A leucine on a helix of the DUF4123 domain-containing protein from Klebsiella michiganensis lay at the centre of the site studied here, a hydrophobic patch bordered by polar and charged loops. A nanobody directed at this site was mutated by a script, each candidate being made from the best design so far, called the template. All structures and outcomes described here were computed, and none was measured.

Target sequence: MDSESFYDINEKITNAAFEKNGQCFLLIDASLEQYQSELFLPDILREYKSYPVIFHQRELQSVVPLYLFPLSTFSERDGQLFKNSIYHSLNELKTEKLDSGEGRSVCAWISTDLTGEQLAEQVALSTVQSIQSVGDILLRYYDPSVFGLLMPILDKWQKQQLLSNVNTWSYIDGDGIAQIVNGDGECKKN

Starting nanobody: QVQLQESGGGLVQAGGSLRLSCKASGILVDKYIMTWYRQAPGKERELVALILNPDFSATVDSVKGRFTISRDNVQNTVYLEMNNLKPEDTAVYYCNARRYGSALQYWGQGTQVTVSS

The two are predicted to dock like this:
């Protein structure tokens, strides 16, 4: 089981996430333990434009606090946040954080032609699945551990519905390996 | 202390059926991502099926329509019902539990399934 160096991970995700127009969205899950180091989520929410994911089901809003941060390669400040998010994602995999029950706040770096508002709506729609005999259920597909399990198991049509209007979905898996998935659900080669 | 104990494996003829069980202690199966993996001799361990909380389940294409994963929260047990078994299904089957938002996971010791032609 191989892990990748920070520089290899940064290069892979940079190439995929900023592929179109030098812009991506960083998806953060704020429901887990507060993070005080490289991301310092309260400062980031105050200092950076974000798009909260809004659910039609009001009861989900307090338990699924997701935020999308638009990042541009033409902004030095955004570039720093991008690098810090990769470092923070890798830091979340450290054994002491896993043992304490702390989870992963950094979910993905997303390339899309959508606006932040439109992407936030798409993420909300993908997170809630309707099952006829059960009703609406919460599918945490954005969670890196769930996403990695879903991709090999869903068919191509199902993956395209989850990733509707996504050019690439980049994430760091539980082994610290950068994974790049295009909008039809196929894993991209680097 | 978390433990996952698989059972229900054995020798079966092609076309036959088995039901695997994964009884958990130290965790509640409805609070975890529960999965079945298998590993054939000389091959990498591969995902077979998953069940999420709430009850969302799926299987890989190679076993779709033949295998069903289910969960019994009262017995704290996850099942893999395997029908129309084929020789290529021969493997050690492992139960896995993974907590949402975490890379921390637990493995069972595995149960052998052998499908004779």
């Amino acid at each position: 089981m191989d892990s990748e160096s920070f520089y290899d991970i940064n290069e892979k995700i940079t190439n995929a996430a900023f592929e179109k127009n030098g812009q991506c969205f960083l998806l953060i899950d704020a429901s887990l333990e507060q993070y005080q180091s490289e991301l310092f989520l309260p400062d980031i929410l105050r200092e950076y434009k974000s798009y909260p994911v809004i659910f039609h089901q009001r009861e989900l809003q307090s338990v699924v606090p997701l935020y999308l941060f638009p990042l541009s390669t033409f902004s030095e400040r955004d570039g720093q946040l991008f690098k810090n998010s990769i470092y923070h994602s890798l830091n979340e995999l450290k054994t002491e954080k896993l043992d304490s029950g702390e989870g992963r706040s950094v979910c993905a770096w997303i390339s899309t032609d959508l606006t932040g508002e439109q992407l936030a709506e798409q993420v909300a729609l993908s997170t809630v699945q309707s099952i006829q005999s059960v009703g609406d259920i919460l599918l945490r597909y954005y969670d890196p551990s769930v996403f990695g399990l879903l991709m090999p198991i869903l068919d191509k049509w199902q993956k395209q519905q989850l990733l509707s209007n996504v050019n690439t979905w980049s994430y760091i898996d539980g082994d610290g390996i950068a994974q790049i998935v295009n909008g039809d659900g196929e894993c991209k080669k680097n | 202390q978390v433990q996952l104990q698989e059972s229900g494996g054995g020798l079966v003829q092609a076309g036959g059926s088995l039901r695997l069980s994964c009884k958990a202690s130290g965790i509640l199966v409805d609070k975890y991502i529960m999965t079945w993996y298998r590993q054939a001799p000389g091959k990498e361990r591969e995902l077979v099926a998953l069940i999420l909380n709430p009850d969302f389940s799926a299987t890989v294409d190679s076993v779709k329509g033949r295998f069903t994963i289910s969960r019994d929260n009262v017995q704290n047990t996850v099942y893999l019902e395997m029908n129309n078994l084929k020789p290529e299904d021969t493997a050690v089957y492992y139960c896995n539990a993974r907590r949402y938002g975490s890379a921390l996971q637990y493995w069972g010791q595995g149960t052998q399934v052998t499908v004779s032609s």

Residues are numbered sequentially along each chain, without an antibody numbering scheme. In the starting model, the nanobody's Ile33, Thr35, Leu47 and Leu50 surrounded that leucine, target Leu149, while CDR2 and the framework covered nearby target Ile153. CDR3 ran along the adjoining loops.

The first candidate, T35S+F56L+L104I, was predicted to impair binding severely. In the template, Thr35 of CDR1 rested on target Leu149, Phe56 of CDR2 lay against target Ile137, Leu139 and Leu150, and Leu104 of CDR3 grazed target Leu98. The candidate could not be placed reliably on the target. Losing the broad aromatic ring may have loosened the packing, but that effect could not be separated from the other mutations.

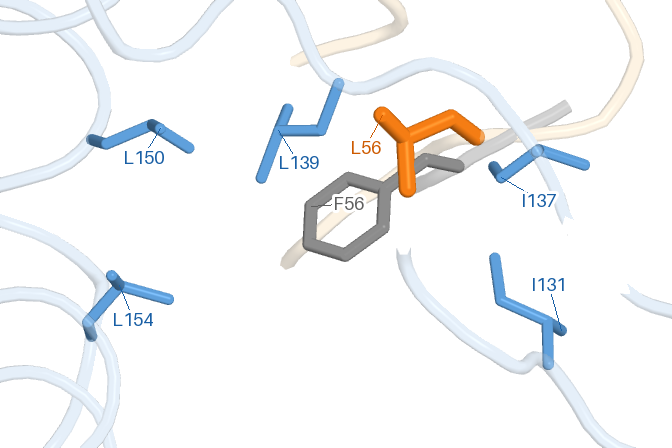
F56L is shown with the old side chain in gray, the new one in orange, and target residues including Ile137, Leu139 and Leu150 in blue. Each close-up shows one of several predicted models, with close polar atoms joined by dashes; a bond that most other predictions lack is treated as absent in the text.

L50Y+A103E+L104Q ranked far lower than the template. Leu50 of CDR2 had fitted against target Leu149 and Ile153, and Ala103 of CDR3 against target Gly174. No dependable complex emerged. Larger, more polar side chains may have suited these close contacts poorly.

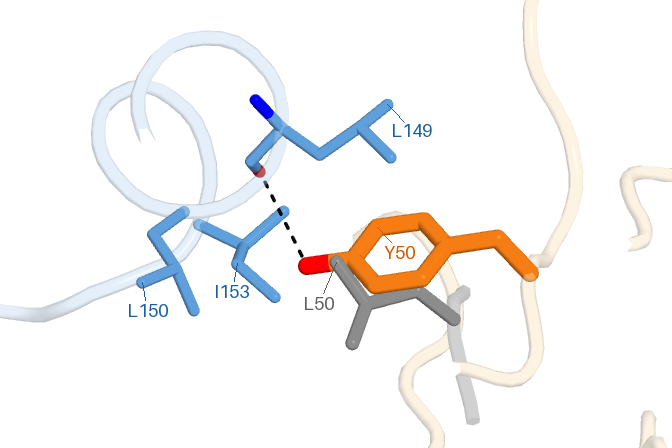
L50Y is shown beside target Leu149, Leu150 and Ile153.

R98H was predicted to be harmless, ranking about level with the template, which was retained. Arg98 of CDR3 had only brushed target Ser145 and Leu149. Histidine settled against Ser145 and hydrogen-bonded to it, but a new hydrogen bond must repay the loss of bonds to water, which may be why it brought no advantage.

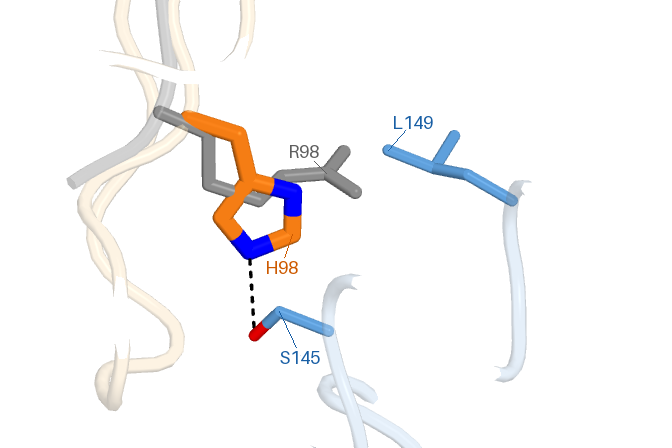
R98H appears with target Ser145 and Leu149.

Y100K was predicted to be very harmful. The ring of Tyr100 in CDR3 had covered target Val146, and with lysine the nanobody had no well-defined position. A flexible, charged chain was probably a poor substitute for a flat ring against valine.

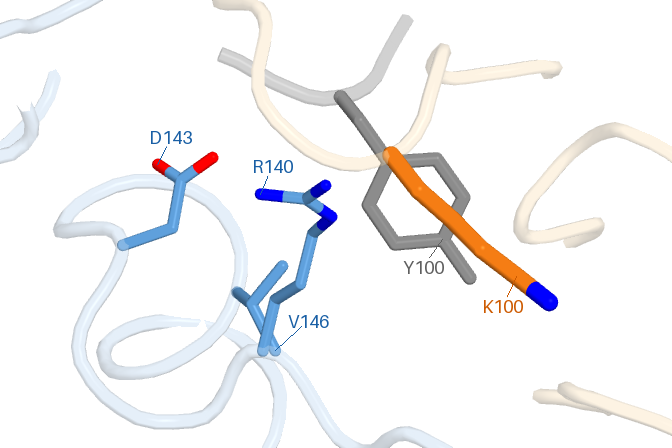
Y100K is drawn near target Arg140, Asp143 and Val146.

With F56L+R98L+Y100M, the design ranked much lower, and its placement was uncertain. The replacements were all hydrophobic, yet they removed the rings facing target Ile137 and Val146. Shape may have mattered as well as oiliness, although no single mutation could be blamed.

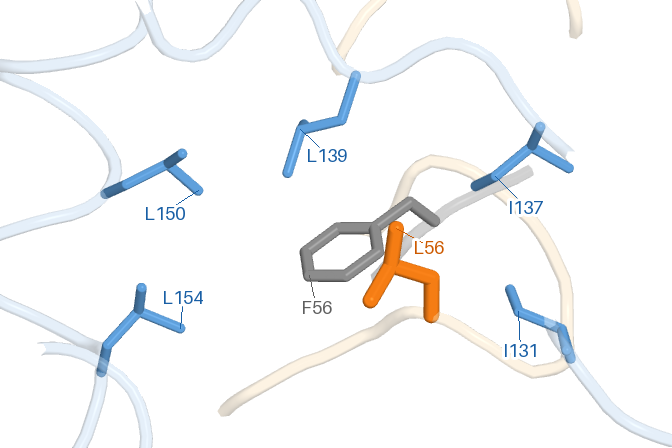
F56L is seen among target Ile131, Ile137, Leu139, Leu150 and Leu154.

Y100F was predicted to impair binding greatly. Phenylalanine retained the ring that had met target Val146 and lacked only the hydroxyl, yet it gave no reliable complex. This suggested a role for the polar tip, although the template's contacts showed no hydrogen bond to explain it.

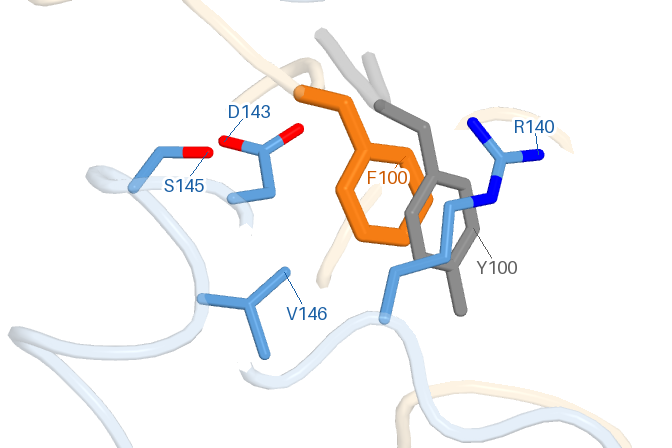
Y100F is shown with target Arg140, Asp143, Ser145 and Val146.

Y100H ranked lower than the template, though by less than the preceding replacements of Tyr100. Its arrangement against target Val146 could not be established. Being both aromatic and polar, histidine may have preserved part of what tyrosine offered.

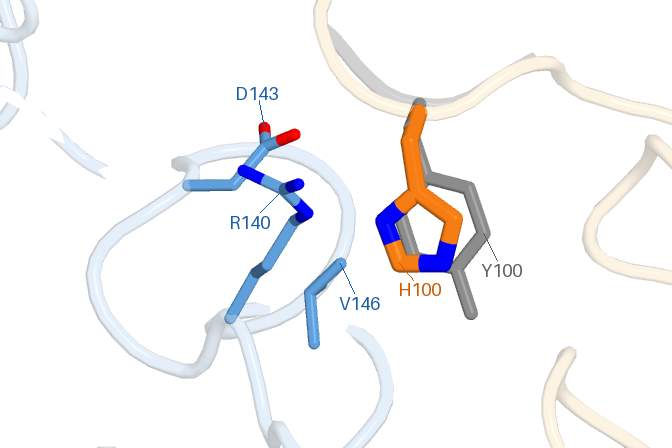
Y100H appears beside target Arg140, Asp143 and Val146.

The mutation G101L was predicted to be strongly harmful. The backbone of the nanobody's Gly101, in CDR3, had hydrogen-bonded to the backbone of target Arg104 and to target Asp143. Leucine left the binding mode unresolved, perhaps because a branched hydrocarbon was ill suited to these charged surroundings.

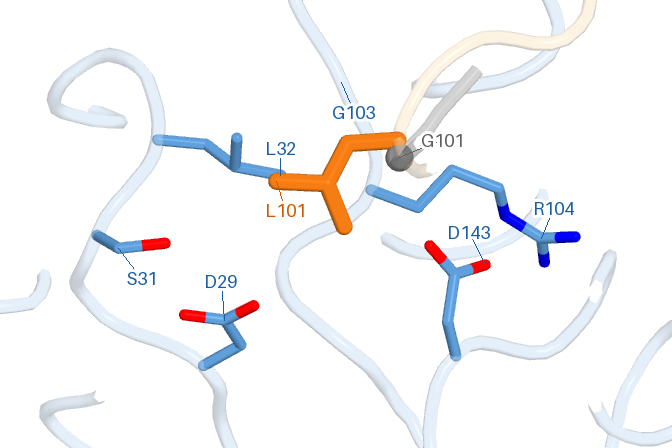
G101L is laid onto the template's pose, near target Asp29, Arg104 and Asp143.

D55V+F56Y+G101R was predicted to improve binding greatly and became the template. In CDR2, Asp55 had scarcely reached target Ile131, whereas valine lay against target Val134 and Ile137, replacing a charge with a matching hydrocarbon. Tyr56 kept an aromatic ring on target Ile137 and Leu150, though the contact with Leu139 lapsed. Arg101 preserved the backbone hydrogen bonds of glycine and also pressed against target Asp143, whose negative charge plausibly welcomed it. Position 101 could therefore hold a large side chain, but how the gain was shared among the mutations remained unknown.

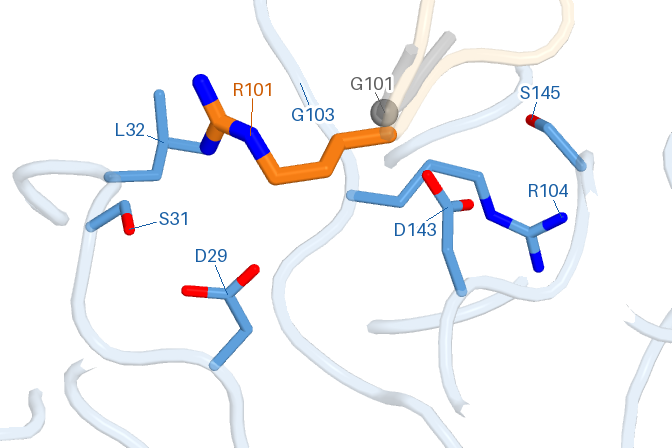
G101R is shown among target residues including Asp29, Arg104, Asp143 and Ser145.

S57N ranked lower than this new template. Neither serine nor asparagine at this CDR2 position made lasting contact with the target, so the contacts did not explain the decline.

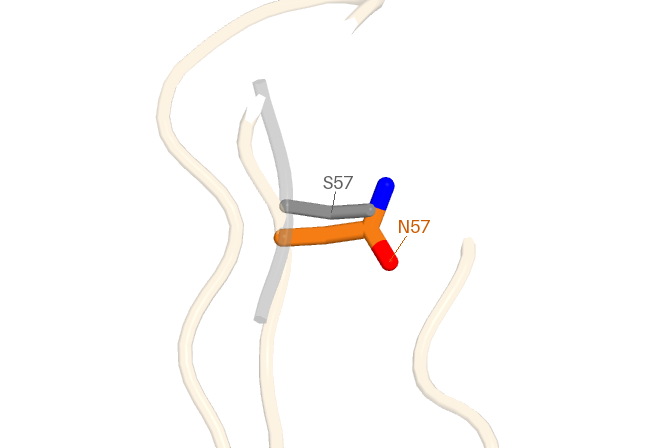
S57N is shown with no target residue near enough to draw.

For L50N, the prediction was a large impairment of binding. Leucine had covered target Leu149 and Ile153, and asparagine yielded no trustworthy model of the complex. The side chains are similar in size, so the likely cost was burying a polar amide against hydrocarbon that offered it no hydrogen bonds.

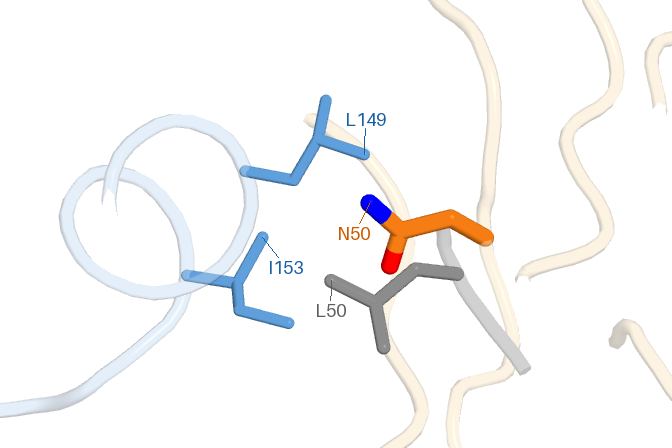
L50N is drawn with target Leu149 and Ile153.

Y32W was predicted to be helpful and was carried forward. Neither ring at this CDR1 position touched the target consistently. Elsewhere, the nanobody's Pro54 took over from Val55 against target Ile137. Tryptophan may have adjusted the neighbouring loops, but no direct contact accounted for the gain.

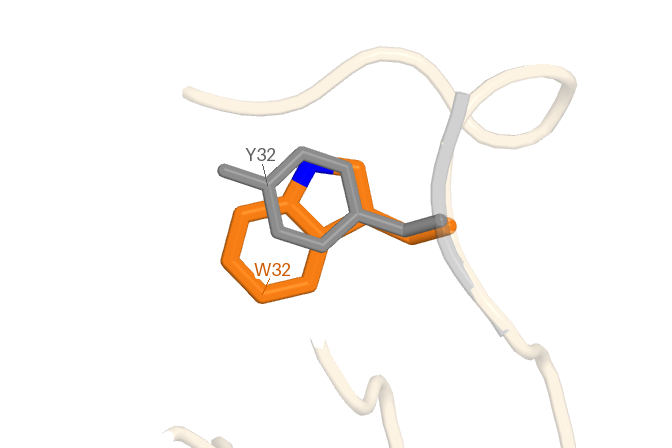
Y32W is shown with no target residue in drawing range.

L52W ranked far below the template, which now carried Trp32. Leu52 of CDR2 had made only glancing contact with target Leu139 and Val146, and the candidate found no clear placement. Light contact need not mean spare room, and the indole may have been too bulky.

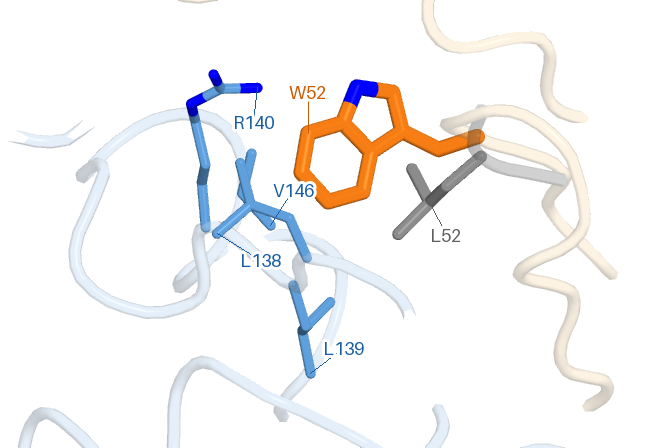
L52W appears beside target Leu138, Leu139, Arg140 and Val146.

The combination L50F+R98K+S102F was predicted to be highly harmful. In the template, Leu50 and Arg98 both leaned on target Leu149, while Ser102 of CDR3 made a backbone hydrogen bond to target Ser145. Crowding by either new ring was plausible, but without a reliable structure the cause stayed open.

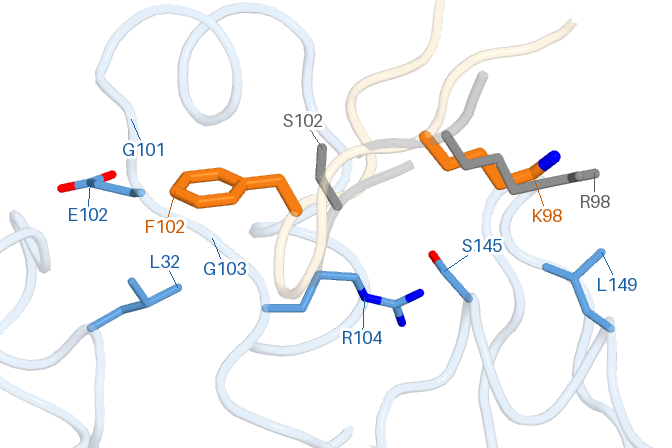
S102F and R98K are shown with target residues including Arg104, Ser145 and Leu149.

S57N, tried this time alongside Trp32, was predicted to impair binding. Residue 57 still had no steady partner on the target. The nanobody's Val55 replaced Pro54 against target Ile137, and Tyr56 gained a hydrogen bond to target Gln129, but these shifts gave no evident reason for the loss.

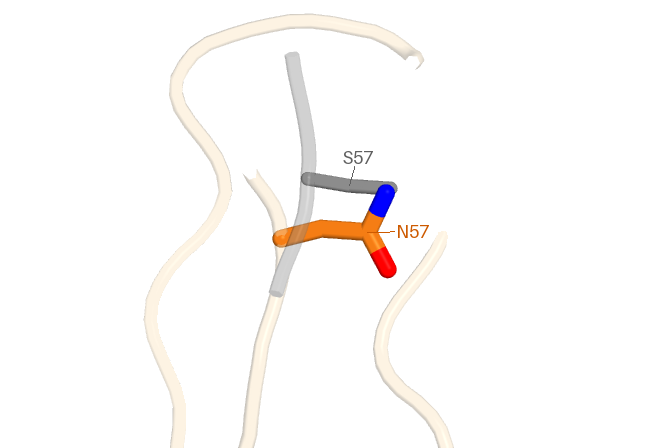
S57N is pictured without target residues, none being close enough.

L50I+R99F+A103D ranked far lower. Ile50 still met target Leu149 and Ile153, but the nanobody's Thr35 and Leu47 came away from Leu149, and its Ile33 from target Ser145. In CDR3, Phe99 lost the contact that arginine had made with target Gly101. Asp103 stayed against target Gly174 and added a hydrogen bond to Ser145, while Arg101 reached target Leu32. Those additions apparently could not offset the losses, though no mutation was isolated as the cause.

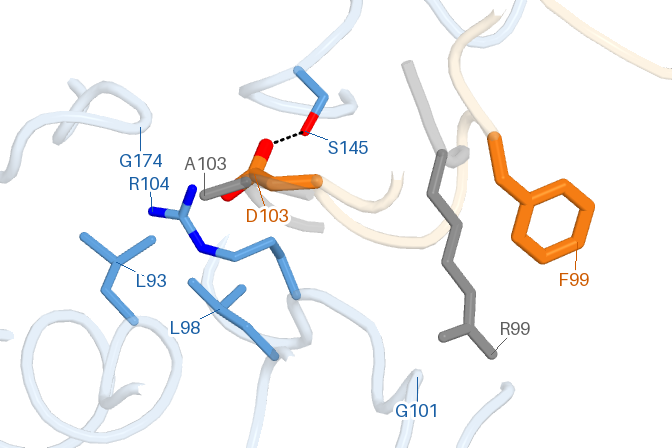
A103D and R99F are drawn with target residues including Gly101, Ser145 and Gly174.

L50D+V55R+S102A was predicted to impair binding sharply, and the complex was poorly defined. Charges replaced the hydrocarbon of Leu50, which had faced target Leu149 and Ile153, and of Val55, which had faced target Val134. Stripping water from such groups was probably costly, in keeping with L50N. Alanine might also have disturbed the backbone bond from residue 102 to target Ser145.

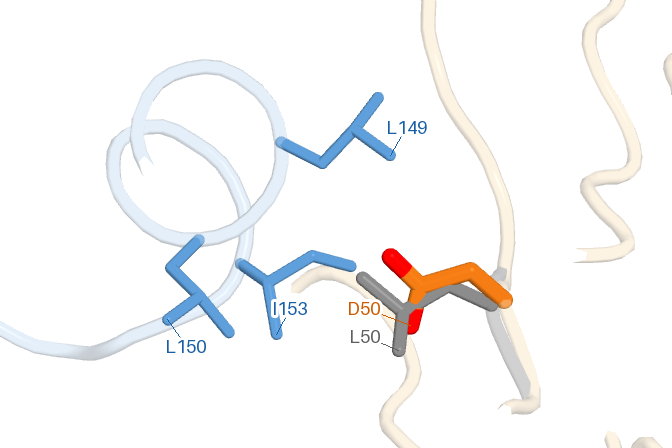
L50D is laid onto the template's pose beside target Leu149, Leu150 and Ile153.

A58G ranked higher and became the template. This CDR2 residue only skimmed target Ile153 before and after, but its neighbours shifted. Leu50 gained contact with target Leu150, Val55 replaced Pro54 at target Ile137, and Tyr56 hydrogen-bonded to target Gln129, while Thr35 left target Leu149 and Leu47 left target Ile153. Glycine may have let CDR2 settle more favourably. The same changes at Val55 and Tyr56 had accompanied S57N, however, so they alone could not explain the gain.

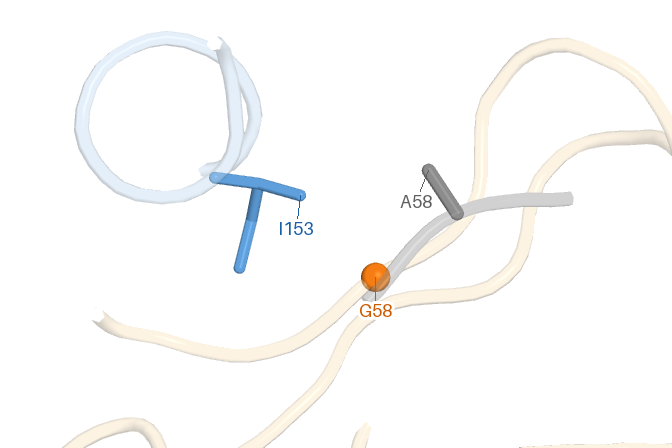
A58G is shown next to target Ile153.

The best design thus carried Y32W+D55V+F56Y+A58G+G101R. It ranked far higher than the starting nanobody, and its interface was predicted with confidence.

Final sequence: QVQLQESGGGLVQAGGSLRLSCKASGILVDKWIMTWYRQAPGKERELVALILNPVYSGTVDSVKGRFTISRDNVQNTVYLEMNNLKPEDTAVYYCNARRYRSALQYWGQGTQVTVSS

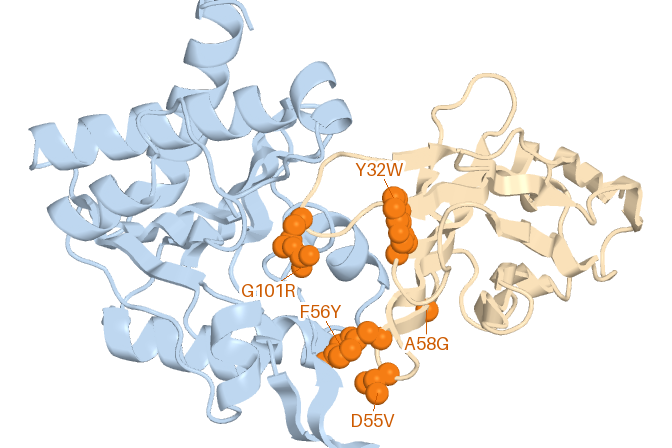
The whole final complex is shown with the target in pale blue, the nanobody in pale orange, and side chains that differ from the start as orange spheres.

Against this target, the predictions favoured hydrophobic packing by CDR2 together with backbone hydrogen bonds from CDR3. In CDR2, that meant leucine at 50 on target Leu149, Leu150 and Ile153, a small hydrophobic residue at 55 beside target Ile137, and an aromatic ring at 56, where tyrosine also bonded to target Gln129. In CDR3, it meant tyrosine specifically at 100, over target Val146 and Arg140, and backbone bonds from residues 101 and 102 to target Arg104, Asp143 and Ser145. Arginine was accommodated at 101 despite the nearby like charge of target Arg140, although it was favoured only as part of a set with Val55 and Tyr56. Trp32 and Gly58 appeared to help indirectly. The predictions disfavoured a polar residue at 50, tryptophan at 52, asparagine at 57, leucine at 101 and every tested replacement of Tyr100.